# Substitution analysis of a minibinder against a gamma-glutamylcyclotransferase family protein

The target was a gamma-glutamylcyclotransferase family protein from Arcobacteraceae. Its site was formed mainly by helices and loops, and combined aromatic and aliphatic side chains with polar groups and exposed backbone.

Target sequence: MKYYLFVYGSMKKDFINHNRLINEKFIGNAISKNKYNMYPDSLYLFPYAIENEKIHHLKGELYILENSNIKDIDLFEGVPDFYYRKLIPVICNEVEINAYIYFRAFNNPNSFENQLQIDYWKKDFENFGVKLGEIFNIIKR

Starting sequence of the 88-residue helical minibinder: MTEENFQGGIEILKELAEKVKDKFGDDAEELIKLFKELEKAKTKEDRIKIIEKAQKKVEEMRAKAKKANPDLHSIRYILKFQKRSLEQ

The predicted pose of the binder on its target:
Amino acid sequence: MKYYLFVYGSMKKDFINHNRLINEKFIGNAISKNKYNMYPDSLYLFPYAIENEKIHHLKGELYILENSNIKDIDLFEGVPDFYYRKLIPVICNEVEINAYIYFRAFNNPNSFENQLQIDYWKKDFENFGVKLGEIFNIIKR
Amino acid sequence: MTEENFQGGIEILKELAEKVKDKFGDDAEELIKLFKELEKAKTKEDRIKIIEKAQKKVEEMRAKAKKANPDLHSIRYILKFQKRSLEQ
């Protein structure tokens, strides 16, 4: 059986971890049917989705995993303590498809309540993270 | 990536490795040593080699850890961005 994977962050086309999906079948841009929330990491290195904050339909990409073992992606994502994987409905090309998503586990003691809430991980966010010297100067001031 | 941004990334890497010392002991000390070596490295090839050693060490630490560690996760991403920059 092949798995559908909905990616909203660093595994998207042209993002830093897309190499994990280079041999998988891209189906199309997709949006989550139900509402969740998403935050950037504090260093803007990656985003994470929050299941129980019902704010936004998340925008991302849908793939069929034809060559990858989903457990290797689980290991990369730090399942179960950093992320957990769940099957959700997404809308892609006007069709509802059940796909796996990675949600942030709440085992991190730091709350991100005051951070920017987003529905879409932009290239501009990743570009800000890539400028680590500027992040360093902001943090160390 | 400018050289200033690359060096700033190394400072962040050293700070994150220091933060995990209490949990990871000697493994974190090895990361700190690698990041100090990275700071002194002069060539693209030497920098890539050191980054790859650090990536391997981080994955070994993650495999031994009972819980996922957010600081190690950040280190993984910074190393990957730096490596991509050197390969371009």

In the starting model, binder helix 4 lay across target residues including Ile16, Leu45, Phe46 and Phe82. Binder helix 1 met target Leu132, Gly133 and Phe136, while helix 3 and the following loop reached target Leu75, Phe76, Asp81 and Phe82.

All structures and effects on binding were predicted computationally, not measured. Each mutant was made from and compared with the best design so far, termed the reference.

## 1. K66R

The K66R mutant ranked lower than the starting design and was discarded. Lys66, in the binder loop before helix 4, had only grazed target Asp81, and arginine made no persistent contact. The positive charge was preserved, and so marginal a contact did not clearly explain the decline.

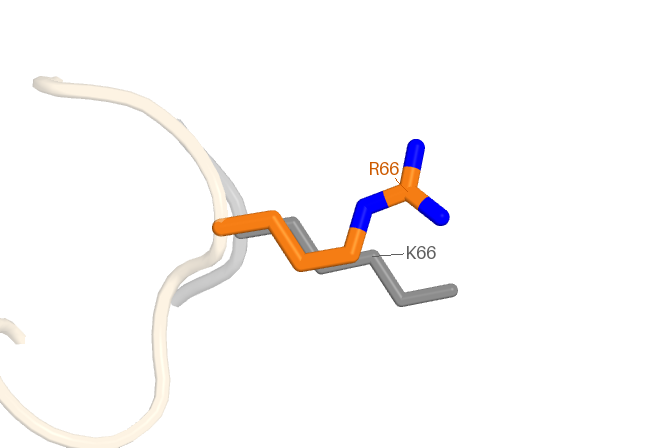
Close-up of K66R, with the old binder laid onto the new pose, the old side chain gray and the new one orange; target residues, blue elsewhere, were too distant to draw. Dashes in these pictures mark polar contacts in a single prediction; the text goes by what most predictions agree on, which may be fewer bonds.

## 2. A68L/S74G/K80G

Predicted affinity was far lower for A68L/S74G/K80G. In the reference, binder Ala68 rested against target Asp81 and Phe82, and binder Ser74 brushed target Leu43 and Leu45. Binder Lys80 lay against target Ile16 and hydrogen-bonded to Asn17 and Asn19. The mutant could not be placed reliably. Crowding at the loop, lost lysine bonds or destabilization of helix 4 by the glycines could each have contributed.

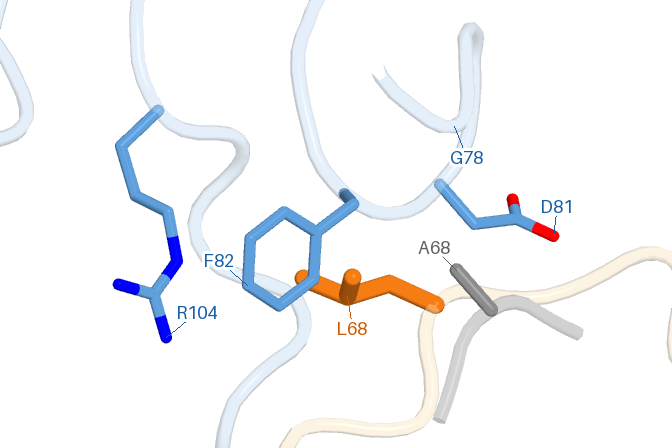
A68L laid onto the reference pose, with target Gly78, Asp81, Phe82 and Arg104.

## 3. F81L

F81L gave a far poorer predicted binder. The ring of Phe81, on binder helix 4, had fitted among target Ile16, Leu45, Glu126 and Val130, whereas the mutant's position was uncertain. Because leucine is also nonpolar, the result suggested that this patch needed the reach or flat face of an aromatic ring.

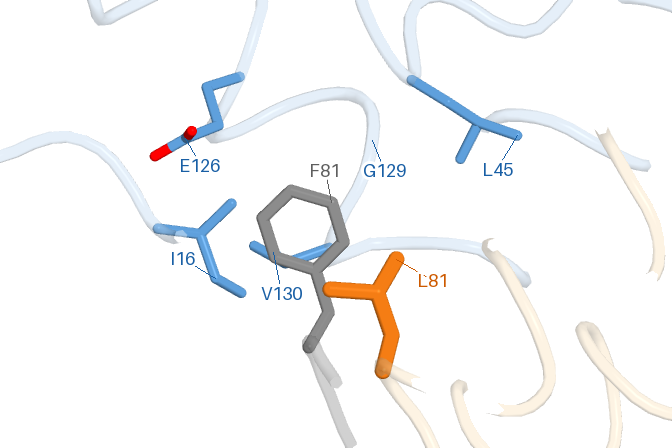
F81L among target Ile16, Leu45, Glu126 and Val130.

## 4. R62L/K67E/H73N

The R62L/K67E/H73N mutant ranked far lower and yielded no dependable complex. Arg62, on binder helix 3, had hydrogen-bonded to the backbone of target Leu75 and Phe76, which a leucine side chain cannot do. K67E reversed a charge near target Asp81, and H73N removed a ring that had met target Phe46 and Phe82. These possible costs could not be separated.

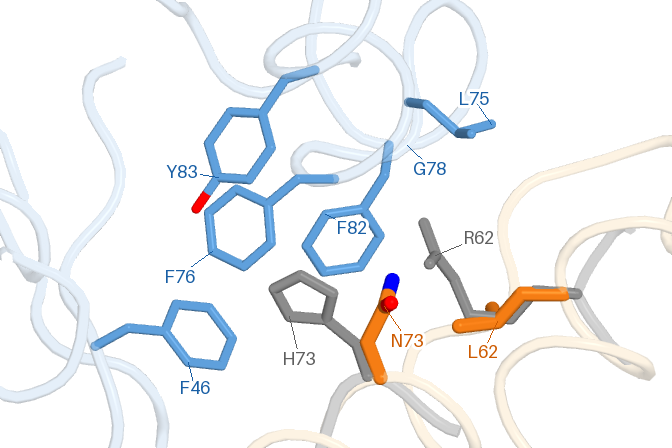
H73N and R62L laid onto the reference pose, with target Phe46, Leu75, Phe76 and Phe82.

## 5. P70A

With P70A, predicted affinity was much lower. Pro70 had sat against target Phe82 at the start of binder helix 4, and the alanine mutant lacked a well-defined placement. Proline both restricts the backbone and stacks well against aromatic rings, so either property may have mattered.

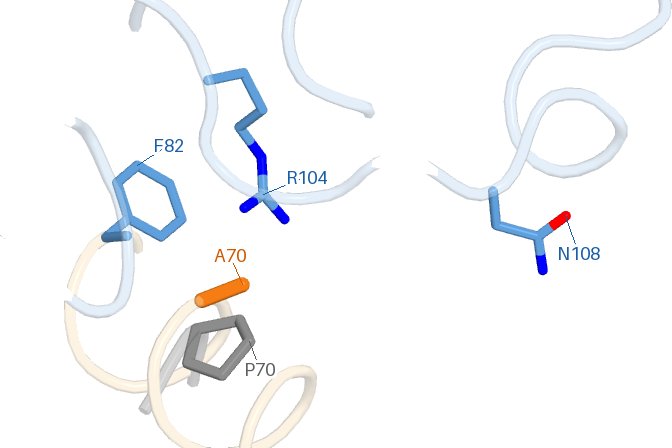
P70A beside target Phe82, Arg104 and Asn108.

## 6. E4P/R62Y/R76K

E4P/R62Y/R76K ranked far below the reference, and its binding mode was unresolved. Binder Glu4 had been peripheral, near target Gly133. Both binder arginines had hydrogen-bonded to target backbone, Arg62 at Leu75 and Phe76, and Arg76 at Phe76. Tyrosine and lysine may have failed to reproduce the bonding geometry of arginine, although proline could also have disturbed helix 1.

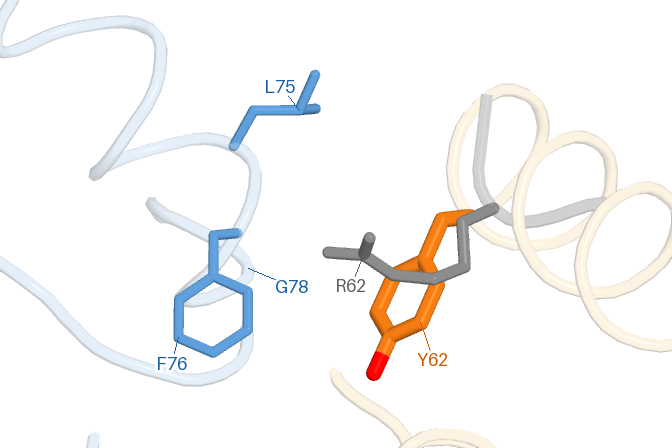
R62Y beside target Leu75, Phe76 and Gly78.

## 7. Y77M

The Y77M mutant was a much poorer predicted binder. Tyr77, in the middle of binder helix 4, had nestled among target Ser10, Ile16, Leu45 and Phe46 while hydrogen-bonding to Ser10 and Asn17. No reliable arrangement emerged with methionine, plausibly because it offered neither a rigid ring nor a hydroxyl for the polar part of this pocket.

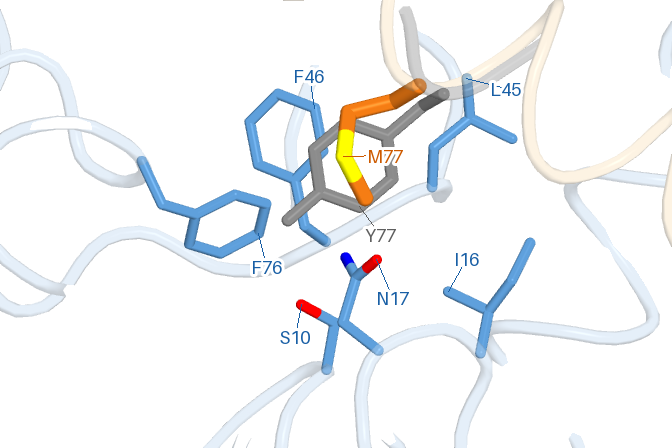
Y77M among target Ser10, Ile16, Asn17, Leu45 and Phe46.

## 8. P70K/R76E/K80V

Predicted affinity fell steeply with P70K/R76E/K80V, and the new contacts could not be assigned. All of these substitutions lay on binder helix 4. They removed the proline against target Phe82, the arginine bonded to target Phe76 and the lysine bonded to target Asn17 and Asn19. Given the P70A result, losing proline might have sufficed, but the other effects were not isolated.

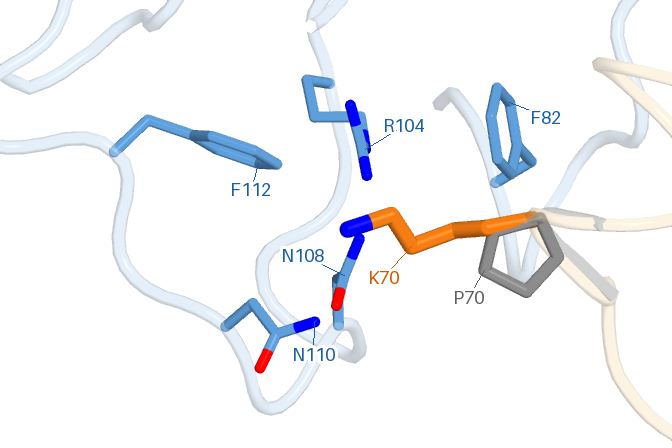
P70K laid onto the reference pose, with target Phe82, Arg104, Asn108, Asn110 and Phe112.

## 9. H73Q

H73Q ranked about level with the reference and was not adopted. Glutamine preserved the histidine's contacts with target Phe46 and Phe82, suggesting that this helix 4 position did not require a ring. Elsewhere, binder Lys80 gained packing against target Asn17, and binder Arg76 was no longer near the like-charged target Arg20, without net benefit.

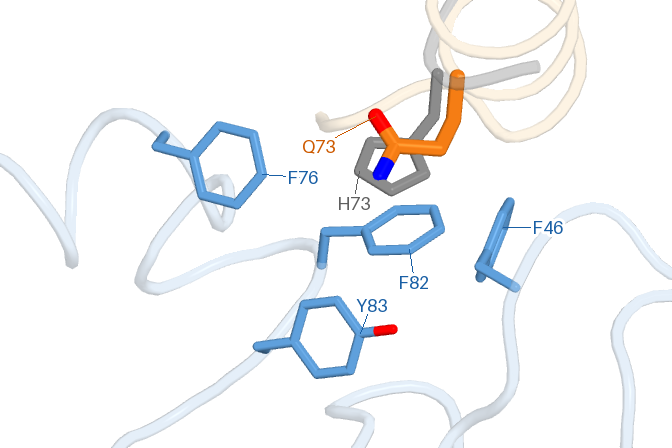
H73Q beside target Phe46, Phe76, Phe82 and Tyr83.

## 10. Y77V

Y77V produced a far poorer predicted binder, with an uncertain orientation on the target. Valine was probably too short to fill the tyrosine's space beside target Ile16, Leu45 and Phe46, and its side chain could not hydrogen-bond to target Ser10 or Asn17. Its branching may also have suited the helix poorly.

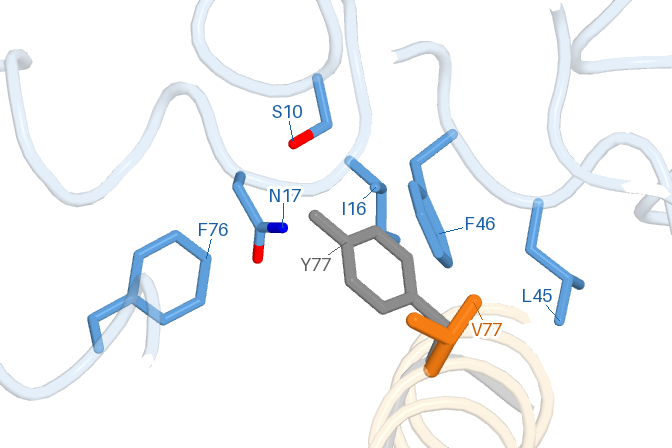
Y77V laid onto the reference pose, with target Ser10, Ile16, Asn17, Leu45 and Phe46.

## 11. K67E/A68V/Y77H

The K67E/A68V/Y77H combination ranked far lower, without a trustworthy model of the interface. The binder loop gained negative charge and bulk where it had approached target Asp81. Histidine kept a polar ring at binder position 77 but may have lacked the reach to bond with target Ser10 and Asn17. That reading fitted the earlier tyrosine replacements, although the loop substitutions confounded it.

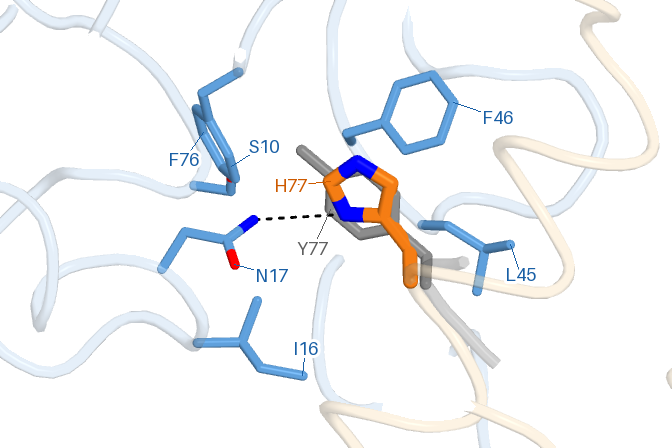
Y77H among target Ser10, Ile16, Asn17, Leu45 and Phe46.

## 12. E15D

Predicted affinity was lower for E15D. Glu15, on binder helix 1, had made only glancing contact with target Phe136, yet the mutant could not be positioned with confidence. The contacts did not explain this; the lower helix propensity of aspartate was one possible cause.

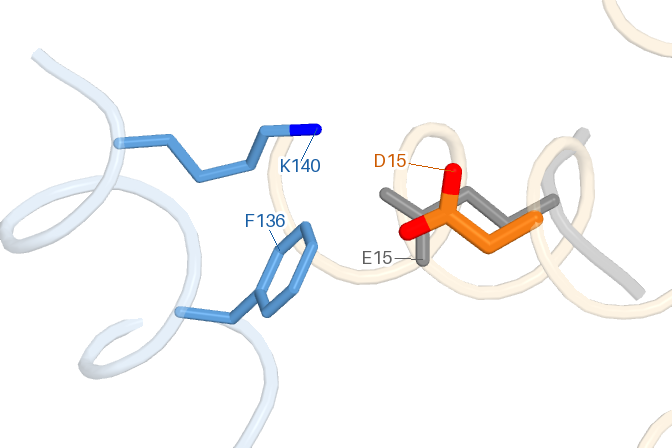
E15D near target Phe136 and Lys140.

## 13. E15R/R62K/A68L

E15R/R62K/A68L was a much poorer predicted binder, leaving the starting design as the reference. The substitutions reversed a charge near target Phe136, replaced the arginine bonded to target Leu75 and Phe76, and enlarged the alanine beside target Asp81 and Phe82. The resulting interface was indeterminate. Every mutant altering binder Arg62 or Ala68 had fared badly, but neither residue had been changed alone.

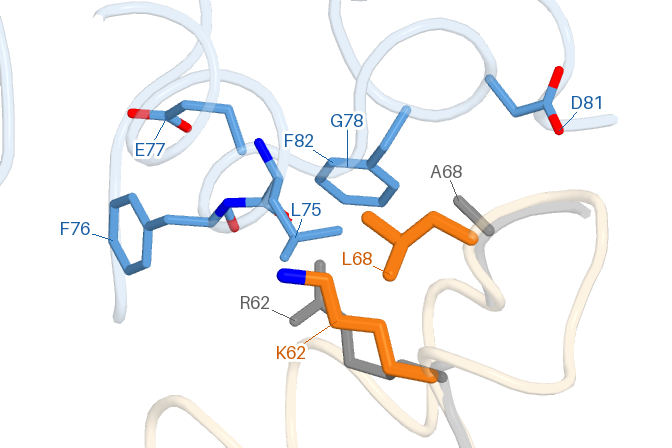
A68L and R62K laid onto the reference pose, with target Leu75, Phe76, Asp81 and Phe82.

## 14. F81Y

F81Y ranked higher and became the new reference. Binder Tyr81 retained the ring contacts with target Ile16, Leu45, Glu126 and Val130 and added a hydrogen bond to the Leu45 backbone. Unlike leucine, it thus preserved the aromatic fit, and its hydroxyl probably supplied the gain. Elsewhere, binder Lys80 lost its bond to target Asn19, and binder Arg76 no longer lay near target Arg20.

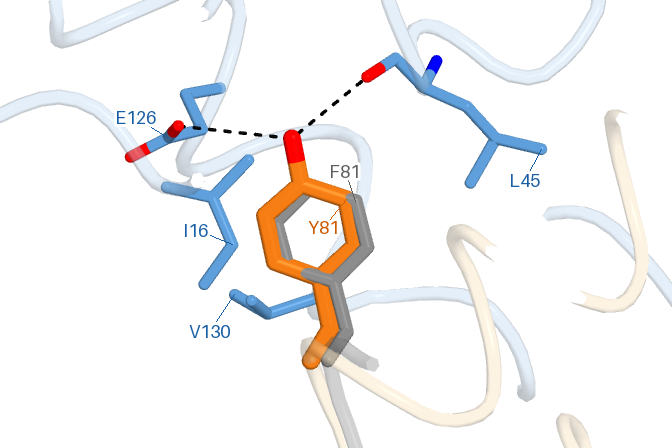
F81Y among target Ile16, Leu45, Glu126 and Val130.

## 15. E11W

Adding E11W lowered predicted affinity relative to the F81Y reference, and it was not kept. On binder helix 1, tryptophan leaned against target Phe136 as glutamate had, so the larger side chain found no new partner. Binder Lys80 regained its bond to target Asn19, but binder Arg76 again approached target Arg20. That repulsion was a doubtful explanation, since its removal in H73Q had brought no evident gain.

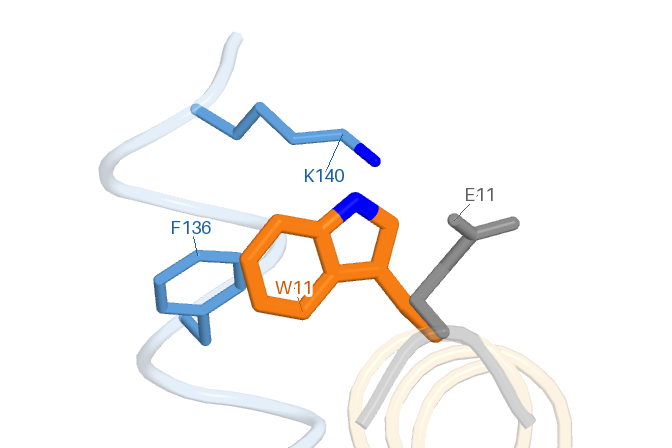
E11W near target Phe136 and Lys140.

## 16. E4S

E4S left predicted affinity essentially unchanged and was not carried forward. Glu4, near the start of binder helix 1, had skimmed target Gly133 and Asn137, while serine made no lasting contact. This position appeared to contribute little.

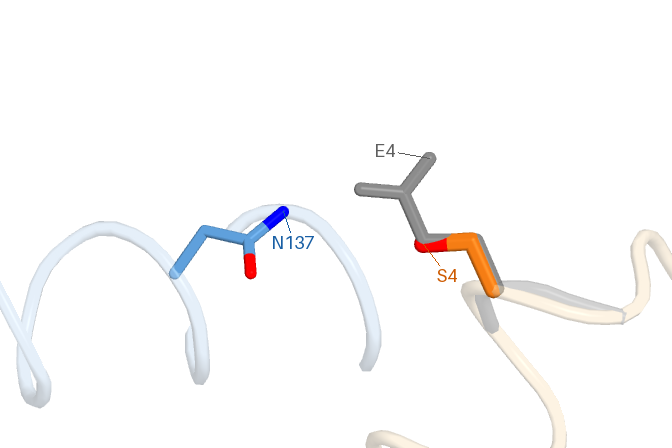
E4S near target Asn137.

## 17. I12N/R76M/Y81K

The I12N/R76M/Y81K mutant ranked far lower and adopted a different pose. Binder Ile12 had contacted target Leu132, whereas Asn12 only brushed target Phe76. Binder Met76 lay against target Leu45, and the arginine's bond to target Phe76 was gone. Binder Lys81 left the tyrosine's patch, contacting target Glu77 and Phe82 and bonding to the Phe76 backbone. The loss of hydrophobic anchors may have displaced the binder, though no single substitution could be blamed.

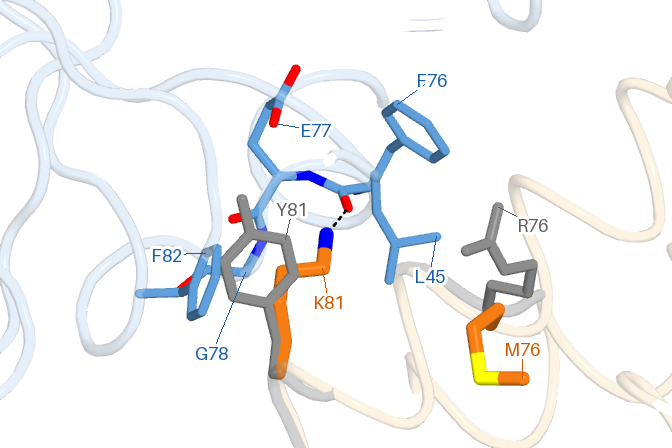
Y81K and R76M, with the old binder laid onto the new pose, beside target Leu45, Phe76, Glu77 and Phe82.

## 18. N5D/K56A/H73R

N5D/K56A/H73R was a better predicted binder and became the reference, with F81Y retained. Binder Arg73 kept the histidine's contacts with target Phe46 and Phe82, reached target Tyr83, and formed a salt bridge with target Glu77 and a hydrogen bond to its backbone. Arginine's long stem and charged tip appeared well suited to an aromatic patch bordered by an acid.

On binder helix 1, Asp5 kept the asparagine's contact with target Lys131 and bond to the Gly133 backbone, while its other packing shifted from Gly133 to Val130. Binder position 56, on helix 3, made no stable contact before or after, and binder Lys80 recovered its bond to target Asn19. The contacts changed most at position 73, but the gain could not be assigned to one substitution.

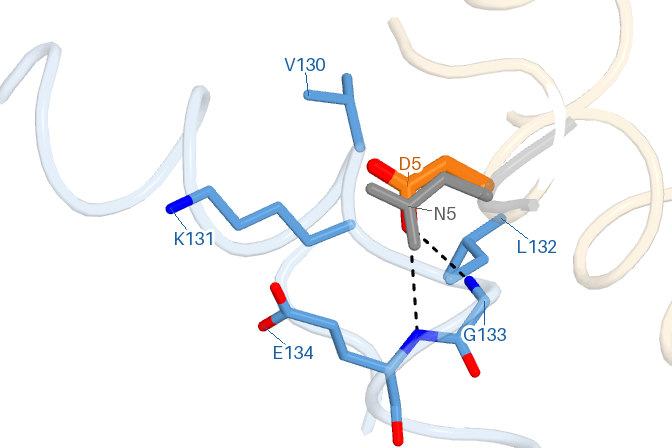
N5D beside target Val130, Lys131, Leu132, Gly133 and Glu134.

## 19. N69D

The N69D mutant ranked about the same as the reference, which was retained. Neither asparagine nor aspartate engaged the target consistently from this binder loop position, which probably explained why the added charge was tolerated.

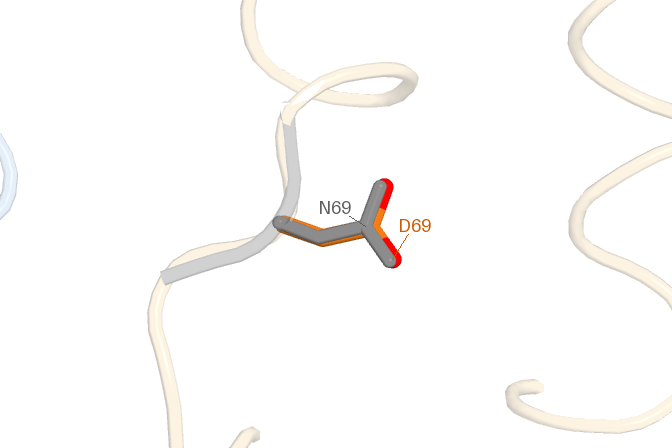
N69D, with no target residue close enough to be drawn.

## Final design and interface preferences

The best design carried N5D/K56A/H73R/F81Y. It ranked far higher than the starting design, and its interface was predicted with confidence.

Final sequence: MTEEDFQGGIEILKELAEKVKDKFGDDAEELIKLFKELEKAKTKEDRIKIIEKAQAKVEEMRAKAKKANPDLRSIRYILKYQKRSLEQ

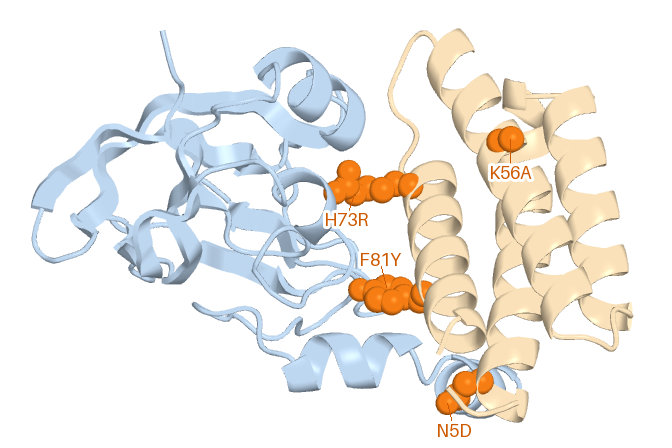
The final complex, with the target pale blue, the binder pale orange and the side chains that differ from the start as orange spheres.

The predictions favored an interface carried by binder helix 4. Single substitutions supported proline at position 70 against target Phe82, tyrosine at 77 reaching target Ser10 and Asn17, and tyrosine at 81 bonding to the backbone of target Leu45. Both tyrosines combined hydrogen bonding with ring packing around target Ile16 and Leu45. Binder position 73 tolerated glutamine, and the best design placed arginine there, paired with target Glu77.

Evidence from combined substitutions was less direct. It favored keeping binder Arg62 and Arg76 for the exposed backbone around target Phe76, binder Lys80 for target Asn17 and Asn19, a small residue at binder position 68, and nonpolar binder Ile12 against target Leu132. The salt bridge from binder Arg84 to target Glu126 was untested.

Binder positions 4 and 69 tolerated serine and aspartate, respectively, but K66R, E15D and E11W showed that peripheral changes could still lower predicted affinity. Above all, the predictions argued against replacing binder Pro70 or exchanging the rings at positions 77 and 81 for non-aromatic side chains, even hydrophobic ones.